A tryptophan in a loop is the most distinctive residue of this site on a Thermus protein containing a HicB-like antitoxin domain. Near it lie a helix face of alanines and leucines and, just past the helix, a glutamate.

Target sequence: MKGMRYTVVLRPDPETPGVWLAEVPALPWCATFGHSPEEALENAKDALEAALEALEALGEAPPPDVTVAQISLDAA

Starting nanobody (VHH): QLQLVESGGGLVQAGGSMRLSCAASRNHDPFWAGWHRQAPGKQRELVAKIHLGIITYADSVKGRFTISRDNTKNTVYLQMNSLKVEDTAVYYCAALIYPLPEAYWGQGTQVTVSS

Computed backbone of the complex, before any changes:
């Protein structure tokens, strides 16, 4: 997995105080969690590595990462 | 613990037919399911897959093999017709299942095609 970068989205779990959710938009089945943003990110890294190894073993190319954009809305 | 178990392998004469089954030990809904094979001394190769509803076959088996699945039985099938000696291999089923990152693999079933 050298030189690969994937976007991870971290957010507090609205249902469980003290829990952070981590999602990988390019590999959505790699969602994880942790008891800090740092732990959730580390768990996401582990899941991502496992998923990329699985895709390689199945003969699938790694998917491209997503692009993040921001939209500003003007009230009417 | 999810496990995949292949069955249906064995000895068959060239020109014959055989159906392989890959049963899951629990209810599952794979978004990737398929079959690979490995002949002695050769690299493992994809035979057939269903990925997000799209079916793909290796060129060497097109028109002879058919992959299908029965979600009510949590089973994926490989129907192999017009078998050739070069189809002799260990056949492995595999799946990716949301939300798990790893691939699940069966232990393999031997298919031997005799002339």
């Amino acid at each position: 997995m050298k030189g690969m970068r994937y976007t991870v989205v971290l957010r507090p779990d609205p249902e469980t105080p003290g829990v952070w959710l981590a999602e990988v938009p390019a590999l959505p089945w790699c969602a994880t969690f942790g008891h800090s943003p740092e732990e959730a990110l580390e768990n996401a890294k582990d899941a991502l590595e496992a998923a990329l190894e699985a895709l390689e073993a199945l003969g699938e190319a790694p998917p491209p990462d997503v692009t993040v954009a921001q939209i500003s809305l003007d009230a009417a | 613990q999810l496990q995949l178990v292949e069955s249906g392998g064995g000895l068959v004469q060239a020109g014959g037919s055989m159906r392989l089954s890959c049963a899951a030990s629990r209810n599952h809904d794979p978004f990737w399911a398929g079959w690979h094979r490995q002949a002695p001394g050769k690299q493992r190769e994809l035979v057939a897959k269903i990925h997000l509803g799209i079916i793909t076959y290796a060129d060497s088996v097109k028109g002879r093999f058919t992959i299908s699945r029965d979600n009510t039985k949590n089973t994926v099938y490989l129907q192999m017709n017009s078998l050739k000696v070069e189809d002799t291999a260990v056949y492995y089923c595999a799946a990716l299942i949301y939300p798990l990152p790893e691939a699940y693999w069966g232990q393999g079933t031997q298919v031997t095609v005799s002339s």

Numbering is sequential along each chain. The structures and all changes in binding are computed, and none has been confirmed by measurement.

At the start, binder Phe31 (CDR1) and Tyr98 (CDR3) rest against the target's tryptophan, Trp29. The binder meets the helix with Trp32 (CDR1), Leu96, Pro101 and Ala103 (CDR3), and framework His36 and Trp105. Its Lys49 (CDR2) forms a salt bridge with target Glu60.

## Variant 1: L96V+Y98R

If L96V+Y98R were made, binding would probably be severely compromised relative to the start. Binder Leu96 originally touches target Leu58, and Tyr98 meets target Trp29, but the variant has no reliable pose. Shortening the leucine and exchanging a ring for a charge may each cost hydrophobic packing.

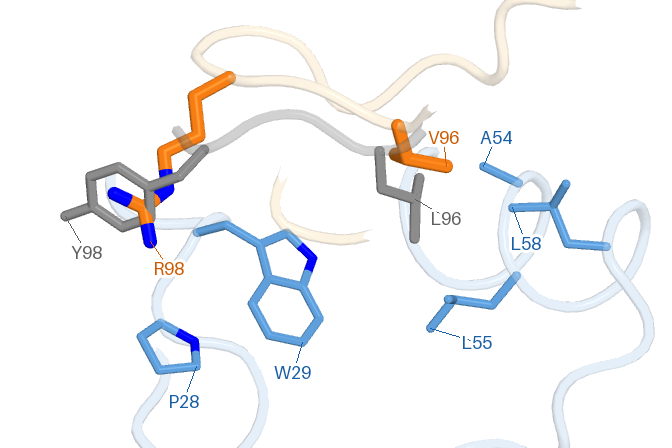
L96V+Y98R near target Trp29 and Leu58, with old side chains in gray, new ones in orange and target residues in blue. Each close-up shows one of several predicted models, with close polar atoms joined by dashes; the description keeps to bonds found in a majority of the models.

## Variant 2: F31Y+A103V

One would expect F31Y+A103V to bind far more weakly than the start. It adds a hydroxyl to the ring beside target Trp29 and bulk where binder Ala103 meets target Ala54 and Leu58. Crowding at the helix is plausible, but no convincing complex emerges and neither edit is isolated.

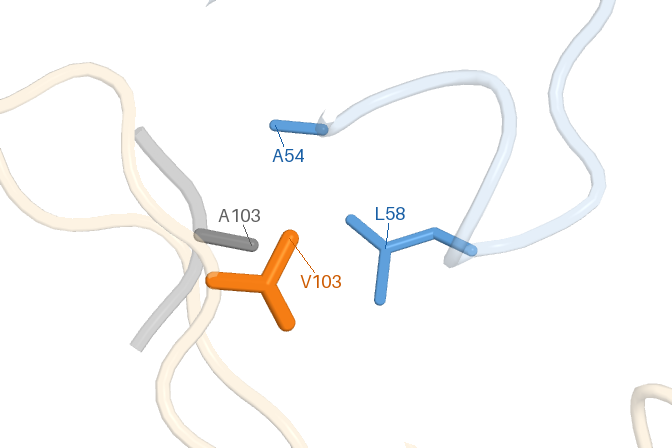
A103V with target Ala54 and Leu58.

## Variant 3: P101I

With P101I, predicted binding deteriorates sharply relative to the start. Binder Pro101 sits on target Ala47, Ala50 and Ala51, while the isoleucine variant cannot be placed with confidence. Proline's compact ring probably suits these small side chains, and its restricted backbone may help shape CDR3.

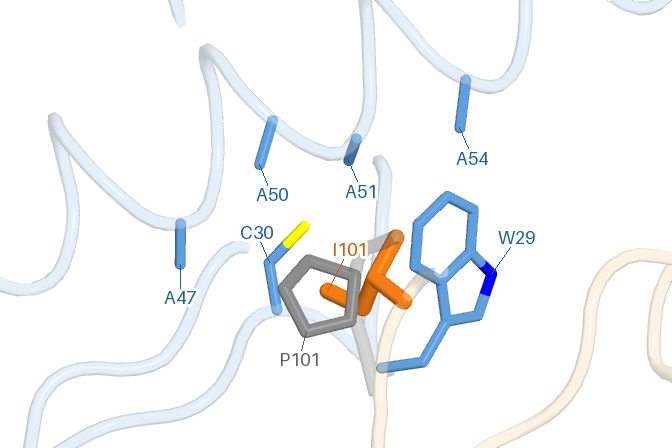
P101I with target Trp29, Ala47, Ala50 and Ala51.

## Variant 4: W32Y+A103V

For binding, W32Y+A103V is predicted to be highly detrimental compared with the start. Binder Trp32 lies against target Leu58 and Glu60 and hydrogen-bonds to the glutamate, while binder Ala103 touches the same leucine. The variant's pose is uncertain, but both edits could disturb packing at the end of the helix.

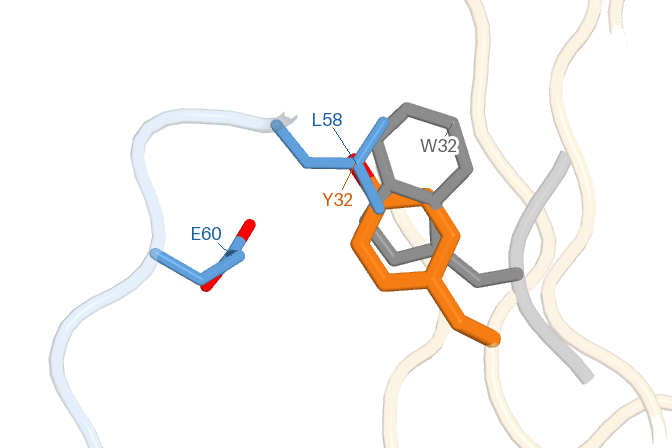
W32Y with target Leu58 and Glu60.

## Variant 5: F31Y+A103P

Following F31Y+A103P, the complex is expected to be much less stable than the starting one. The original contacts with target Trp29, Ala54 and Leu58 give way to no dependable arrangement. Proline at binder position 103 removes a backbone NH and could distort CDR3, although its effect cannot be separated from the tyrosine's.

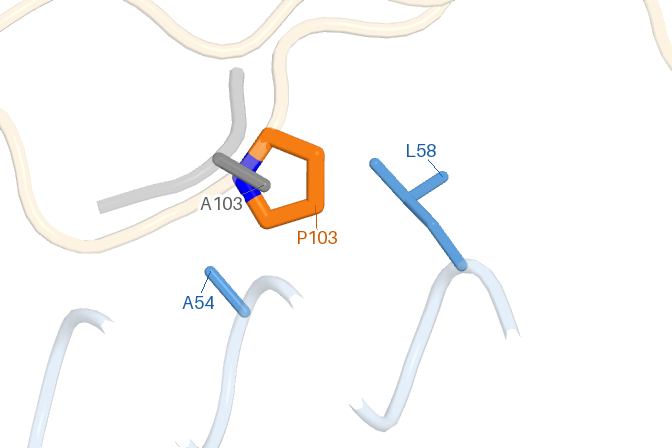
A103P with target Ala54 and Leu58.

## Variant 6: F31M+L100I

In the predictions, F31M+L100I looks like a far worse binder than the start. A flexible chain replaces the ring against target Trp29, and CDR3 Leu100, which only grazes that tryptophan, becomes beta-branched. With no trustworthy pose, lost aromatic packing and an altered loop shape both remain possible causes.

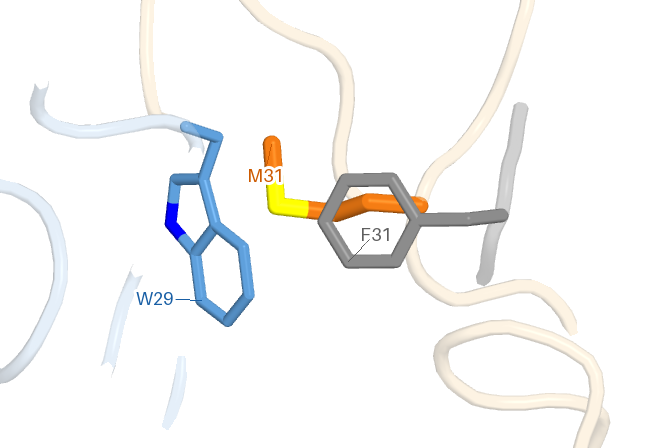
F31M with target Trp29.

## Variant 7: L96H+P99K

Making L96H+P99K would probably leave binding far weaker than at the start. A polar ring replaces the leucine facing target Leu58, and a flexible, charged residue replaces CDR3 Pro99, which just brushes target Trp29. No clear pose results, perhaps because these largely nonpolar surroundings offer the new groups little.

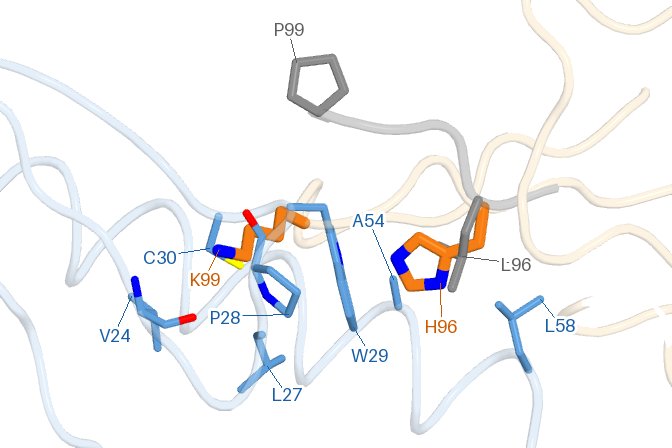
L96H+P99K laid onto the earlier design's pose, with target Pro28, Trp29, Ala54 and Leu58.

## Variant 8: F31R+Y98I

One would expect F31R+Y98I to hold the target much more weakly than the start does. The binder loses two rings that lie against target Trp29, and its placement becomes unreliable. This suggests that the indole favors aromatic neighbors, without showing which ring matters more.

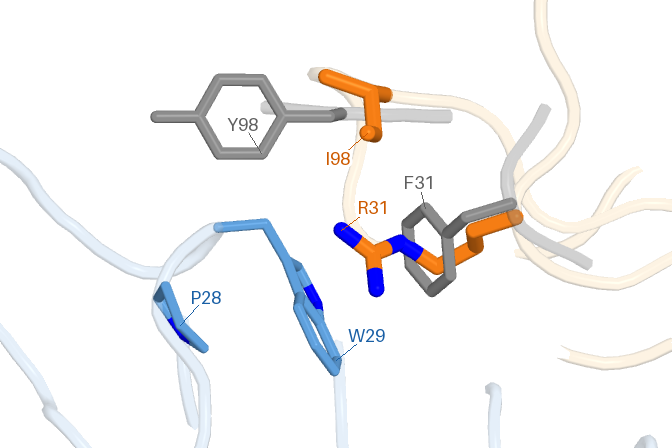
F31R+Y98I with target Pro28 and Trp29.

## Variant 9: W32Y

With W32Y alone, computed binding falls steeply relative to the start. No credible pose replaces the one in which binder Trp32 spans target Leu58 and Glu60. Tyrosine is also aromatic and can donate a hydrogen bond, but its size and donor position probably fit less well. This edit could suffice to explain variant 4.

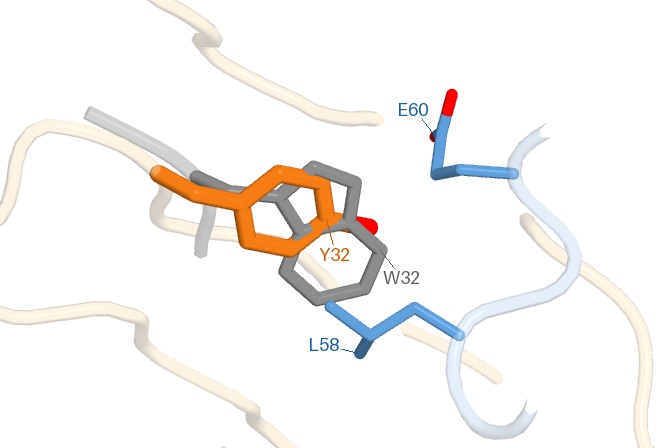
W32Y beside target Leu58 and Glu60.

## Variant 10: F31N+L96D

F31N+L96D is predicted to be very damaging to binding compared with the start. Short polar side chains replace hydrophobic partners of target Trp29 and Leu58, and the variant finds no settled pose. Burying an aspartate beside a leucine is likely costly, though losing the ring may also matter.

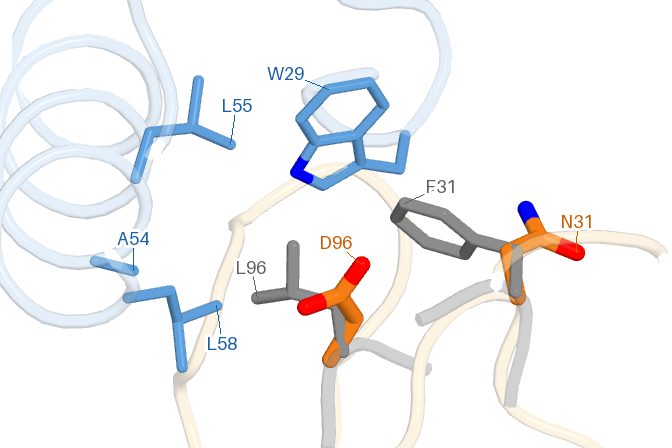
F31N+L96D laid onto the earlier design's pose, with target Trp29, Ala54, Leu55 and Leu58.

## Variant 11: F31Y+P99F

Following F31Y+P99F, the modelled complex is more stable than the starting one, making this the best design so far. Binder Tyr31 keeps the contact with target Trp29 and adds target Pro28, which binder Tyr98 now reaches too. Binder Phe99 touches target Ala31 and forms a backbone-to-backbone hydrogen bond with Trp29.

Replacing proline frees a backbone NH, which may permit that bond, but the gain belongs to the pair of edits. Since Tyr31 is accommodated here, suspicion in variants 2 and 5 shifts toward binder position 103.

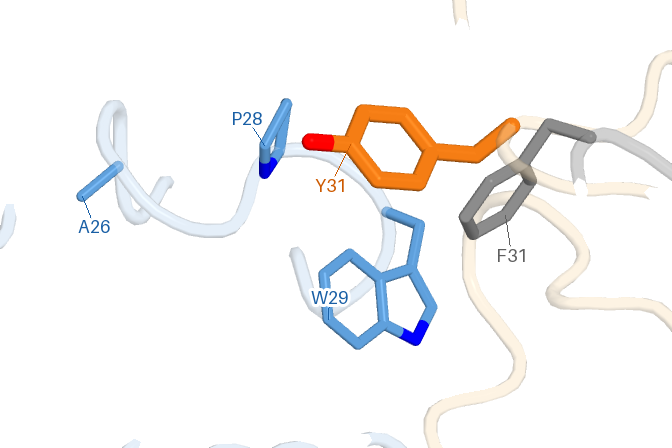
F31Y with target Ala26, Pro28 and Trp29.

## Variant 12: Y31M+W32E

As modelled, Y31M+W32E looks like a much poorer binder than the best design so far. CDR1 loses one ring against target Pro28 and Trp29 and another against target Leu58 and Glu60, leaving no reliable pose. The new glutamate may also repel Glu60, to which the binder's tryptophan donates a hydrogen bond.

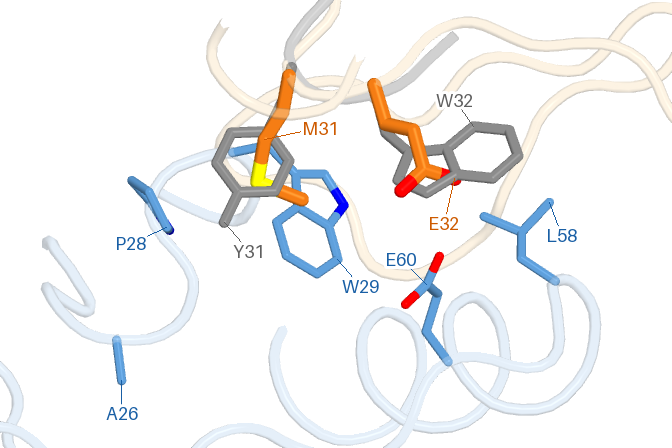
Y31M+W32E laid onto the earlier design's pose, with target Pro28, Trp29, Leu58 and Glu60.

## Variant 13: E102R

If E102R were made in the best design so far, binding would probably suffer. CDR3 Glu102 only skims target Ala54, the arginine skims target Ala50 and Ala54, and binder Pro101 gains a contact with target Cys30. These contacts do not explain the loss, though the charge reversal might affect the loop itself.

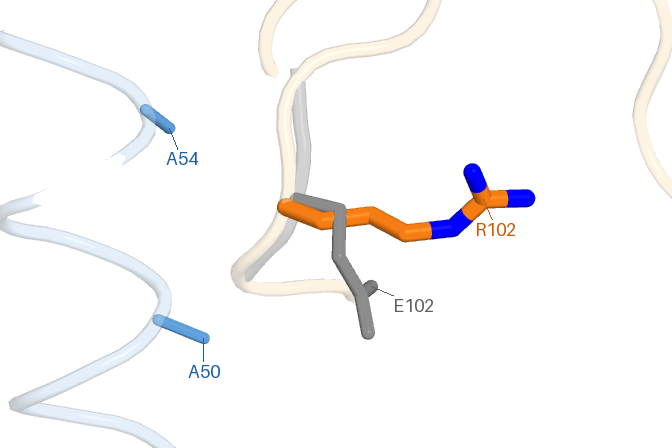
E102R with target Ala50 and Ala54.

## Variant 14: L52D

One would expect L52D to bind more tightly than the best design so far, and the edit is carried forward. Neither leucine nor aspartate at this CDR2 position makes a lasting contact with the target, so contacts cannot account for the gain. Aspartate may simply suit the loop's shape or its exposure to water.

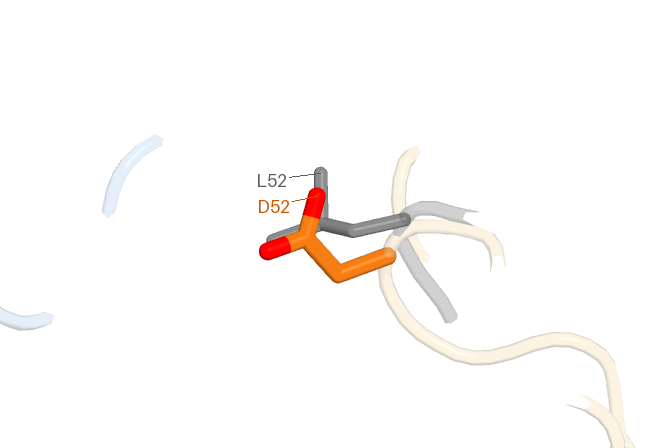
L52D, with no target residue close enough to be drawn.

## Variant 15: H28V+F99G

With H28V+F99G, predicted binding improves on the best design so far, and both edits are kept. Binder position 28, in CDR1, has no steady target contact before or after. Binder Gly99 gives up the packing against target Ala31 but retains the backbone hydrogen bond with target Trp29. The backbone therefore seems to matter more here than the ring, although either edit could supply the gain.

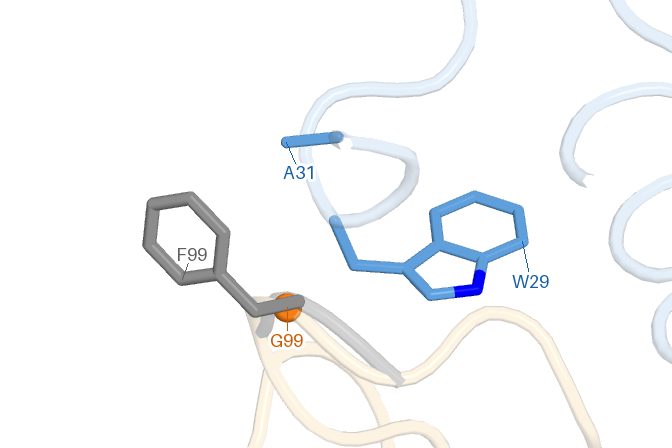
F99G with target Trp29 and Ala31.

## Variant 16: L96V

For binding, L96V is computed to be detrimental relative to the best design so far. Binder Leu96 by now touches both target Trp29 and Leu58, whereas valine reaches only Trp29. Valine is probably too short to bridge loop and helix, and a new contact between binder His51 and target Glu60 does not appear to compensate.

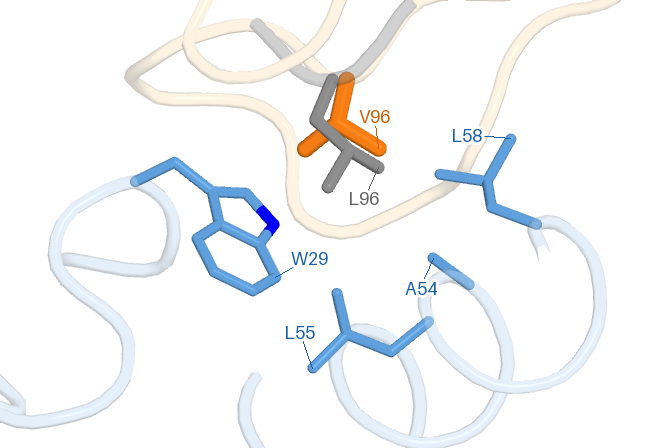
L96V with target Trp29, Ala54, Leu55 and Leu58.

## Variant 17: W32Y+L96V

Following W32Y+L96V, the complex is predicted to be less stable than with the best design so far. Binder Tyr32 still lies against target Leu58 and Glu60 but lacks the hydrogen bond to the glutamate. Binder Val96 again misses Leu58, and binder His36 loses its hydrogen bond to that leucine's backbone. Together, the smaller side chains seem to loosen the hold on the end of the helix.

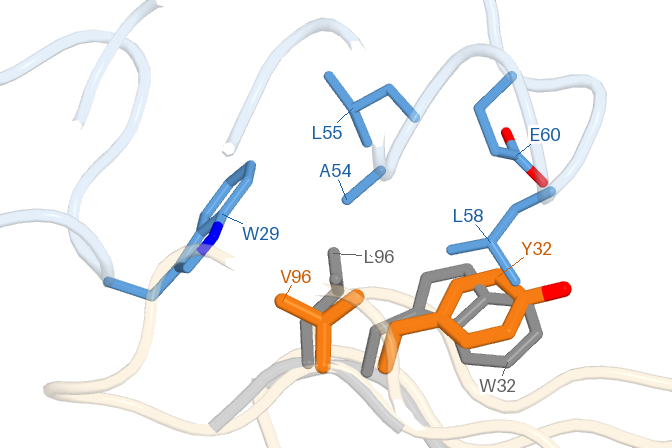
W32Y+L96V with target Trp29, Leu58 and Glu60.

## The overall best design

Variant 15 is the best overall. It carries H28V+F31Y+L52D+P99G relative to the start and is predicted to bind far better, with a confidently modelled interface.

Final sequence: QLQLVESGGGLVQAGGSMRLSCAASRNVDPYWAGWHRQAPGKQRELVAKIHDGIITYADSVKGRFTISRDNTKNTVYLQMNSLKVEDTAVYYCAALIYGLPEAYWGQGTQVTVSS

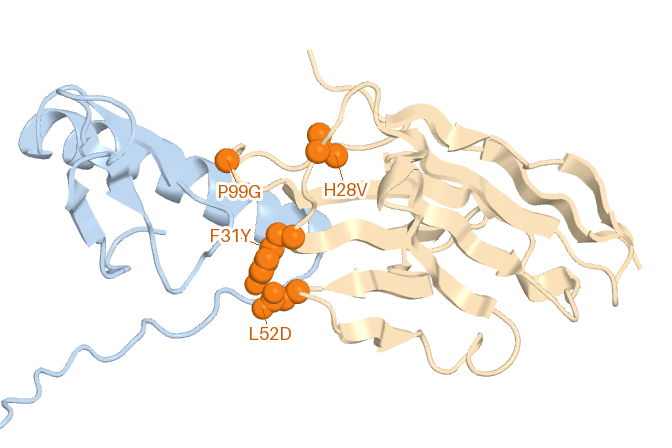
The whole final complex, with the target in pale blue, the binder in pale orange and side chains that differ from the start as orange spheres.

## What this target wants

At the target's Pro28 and Trp29, the predictions favor aromatic rings at binder positions 31 and 98, together with backbone hydrogen bonds to Trp29 from positions 99 and 101. Glycine and phenylalanine both support the bond at 99, which the starting proline lacks.

Along the helix, they favor compact binder residues against the target's alanines: proline at 101 and, less certainly, alanine at 103. Target Leu58 is surrounded by binder Trp32, His36, Leu96 and Trp105, with Leu96 long enough to reach Trp29 as well. Target Glu60 takes a hydrogen bond from binder Trp32 and a salt bridge from Lys49. The case for binder His36, Lys49 and Trp105 rests on modelled contacts alone. Aspartate is favored over leucine at binder position 52, and glutamate over arginine at 102, for reasons the contacts leave open.

The clearest edits to avoid are W32Y, L96V and P101I, each predicted to weaken binding on its own. Paired edits also argue, more tentatively, against losing the rings at 31 and 98, placing a polar group at 96, or enlarging position 103.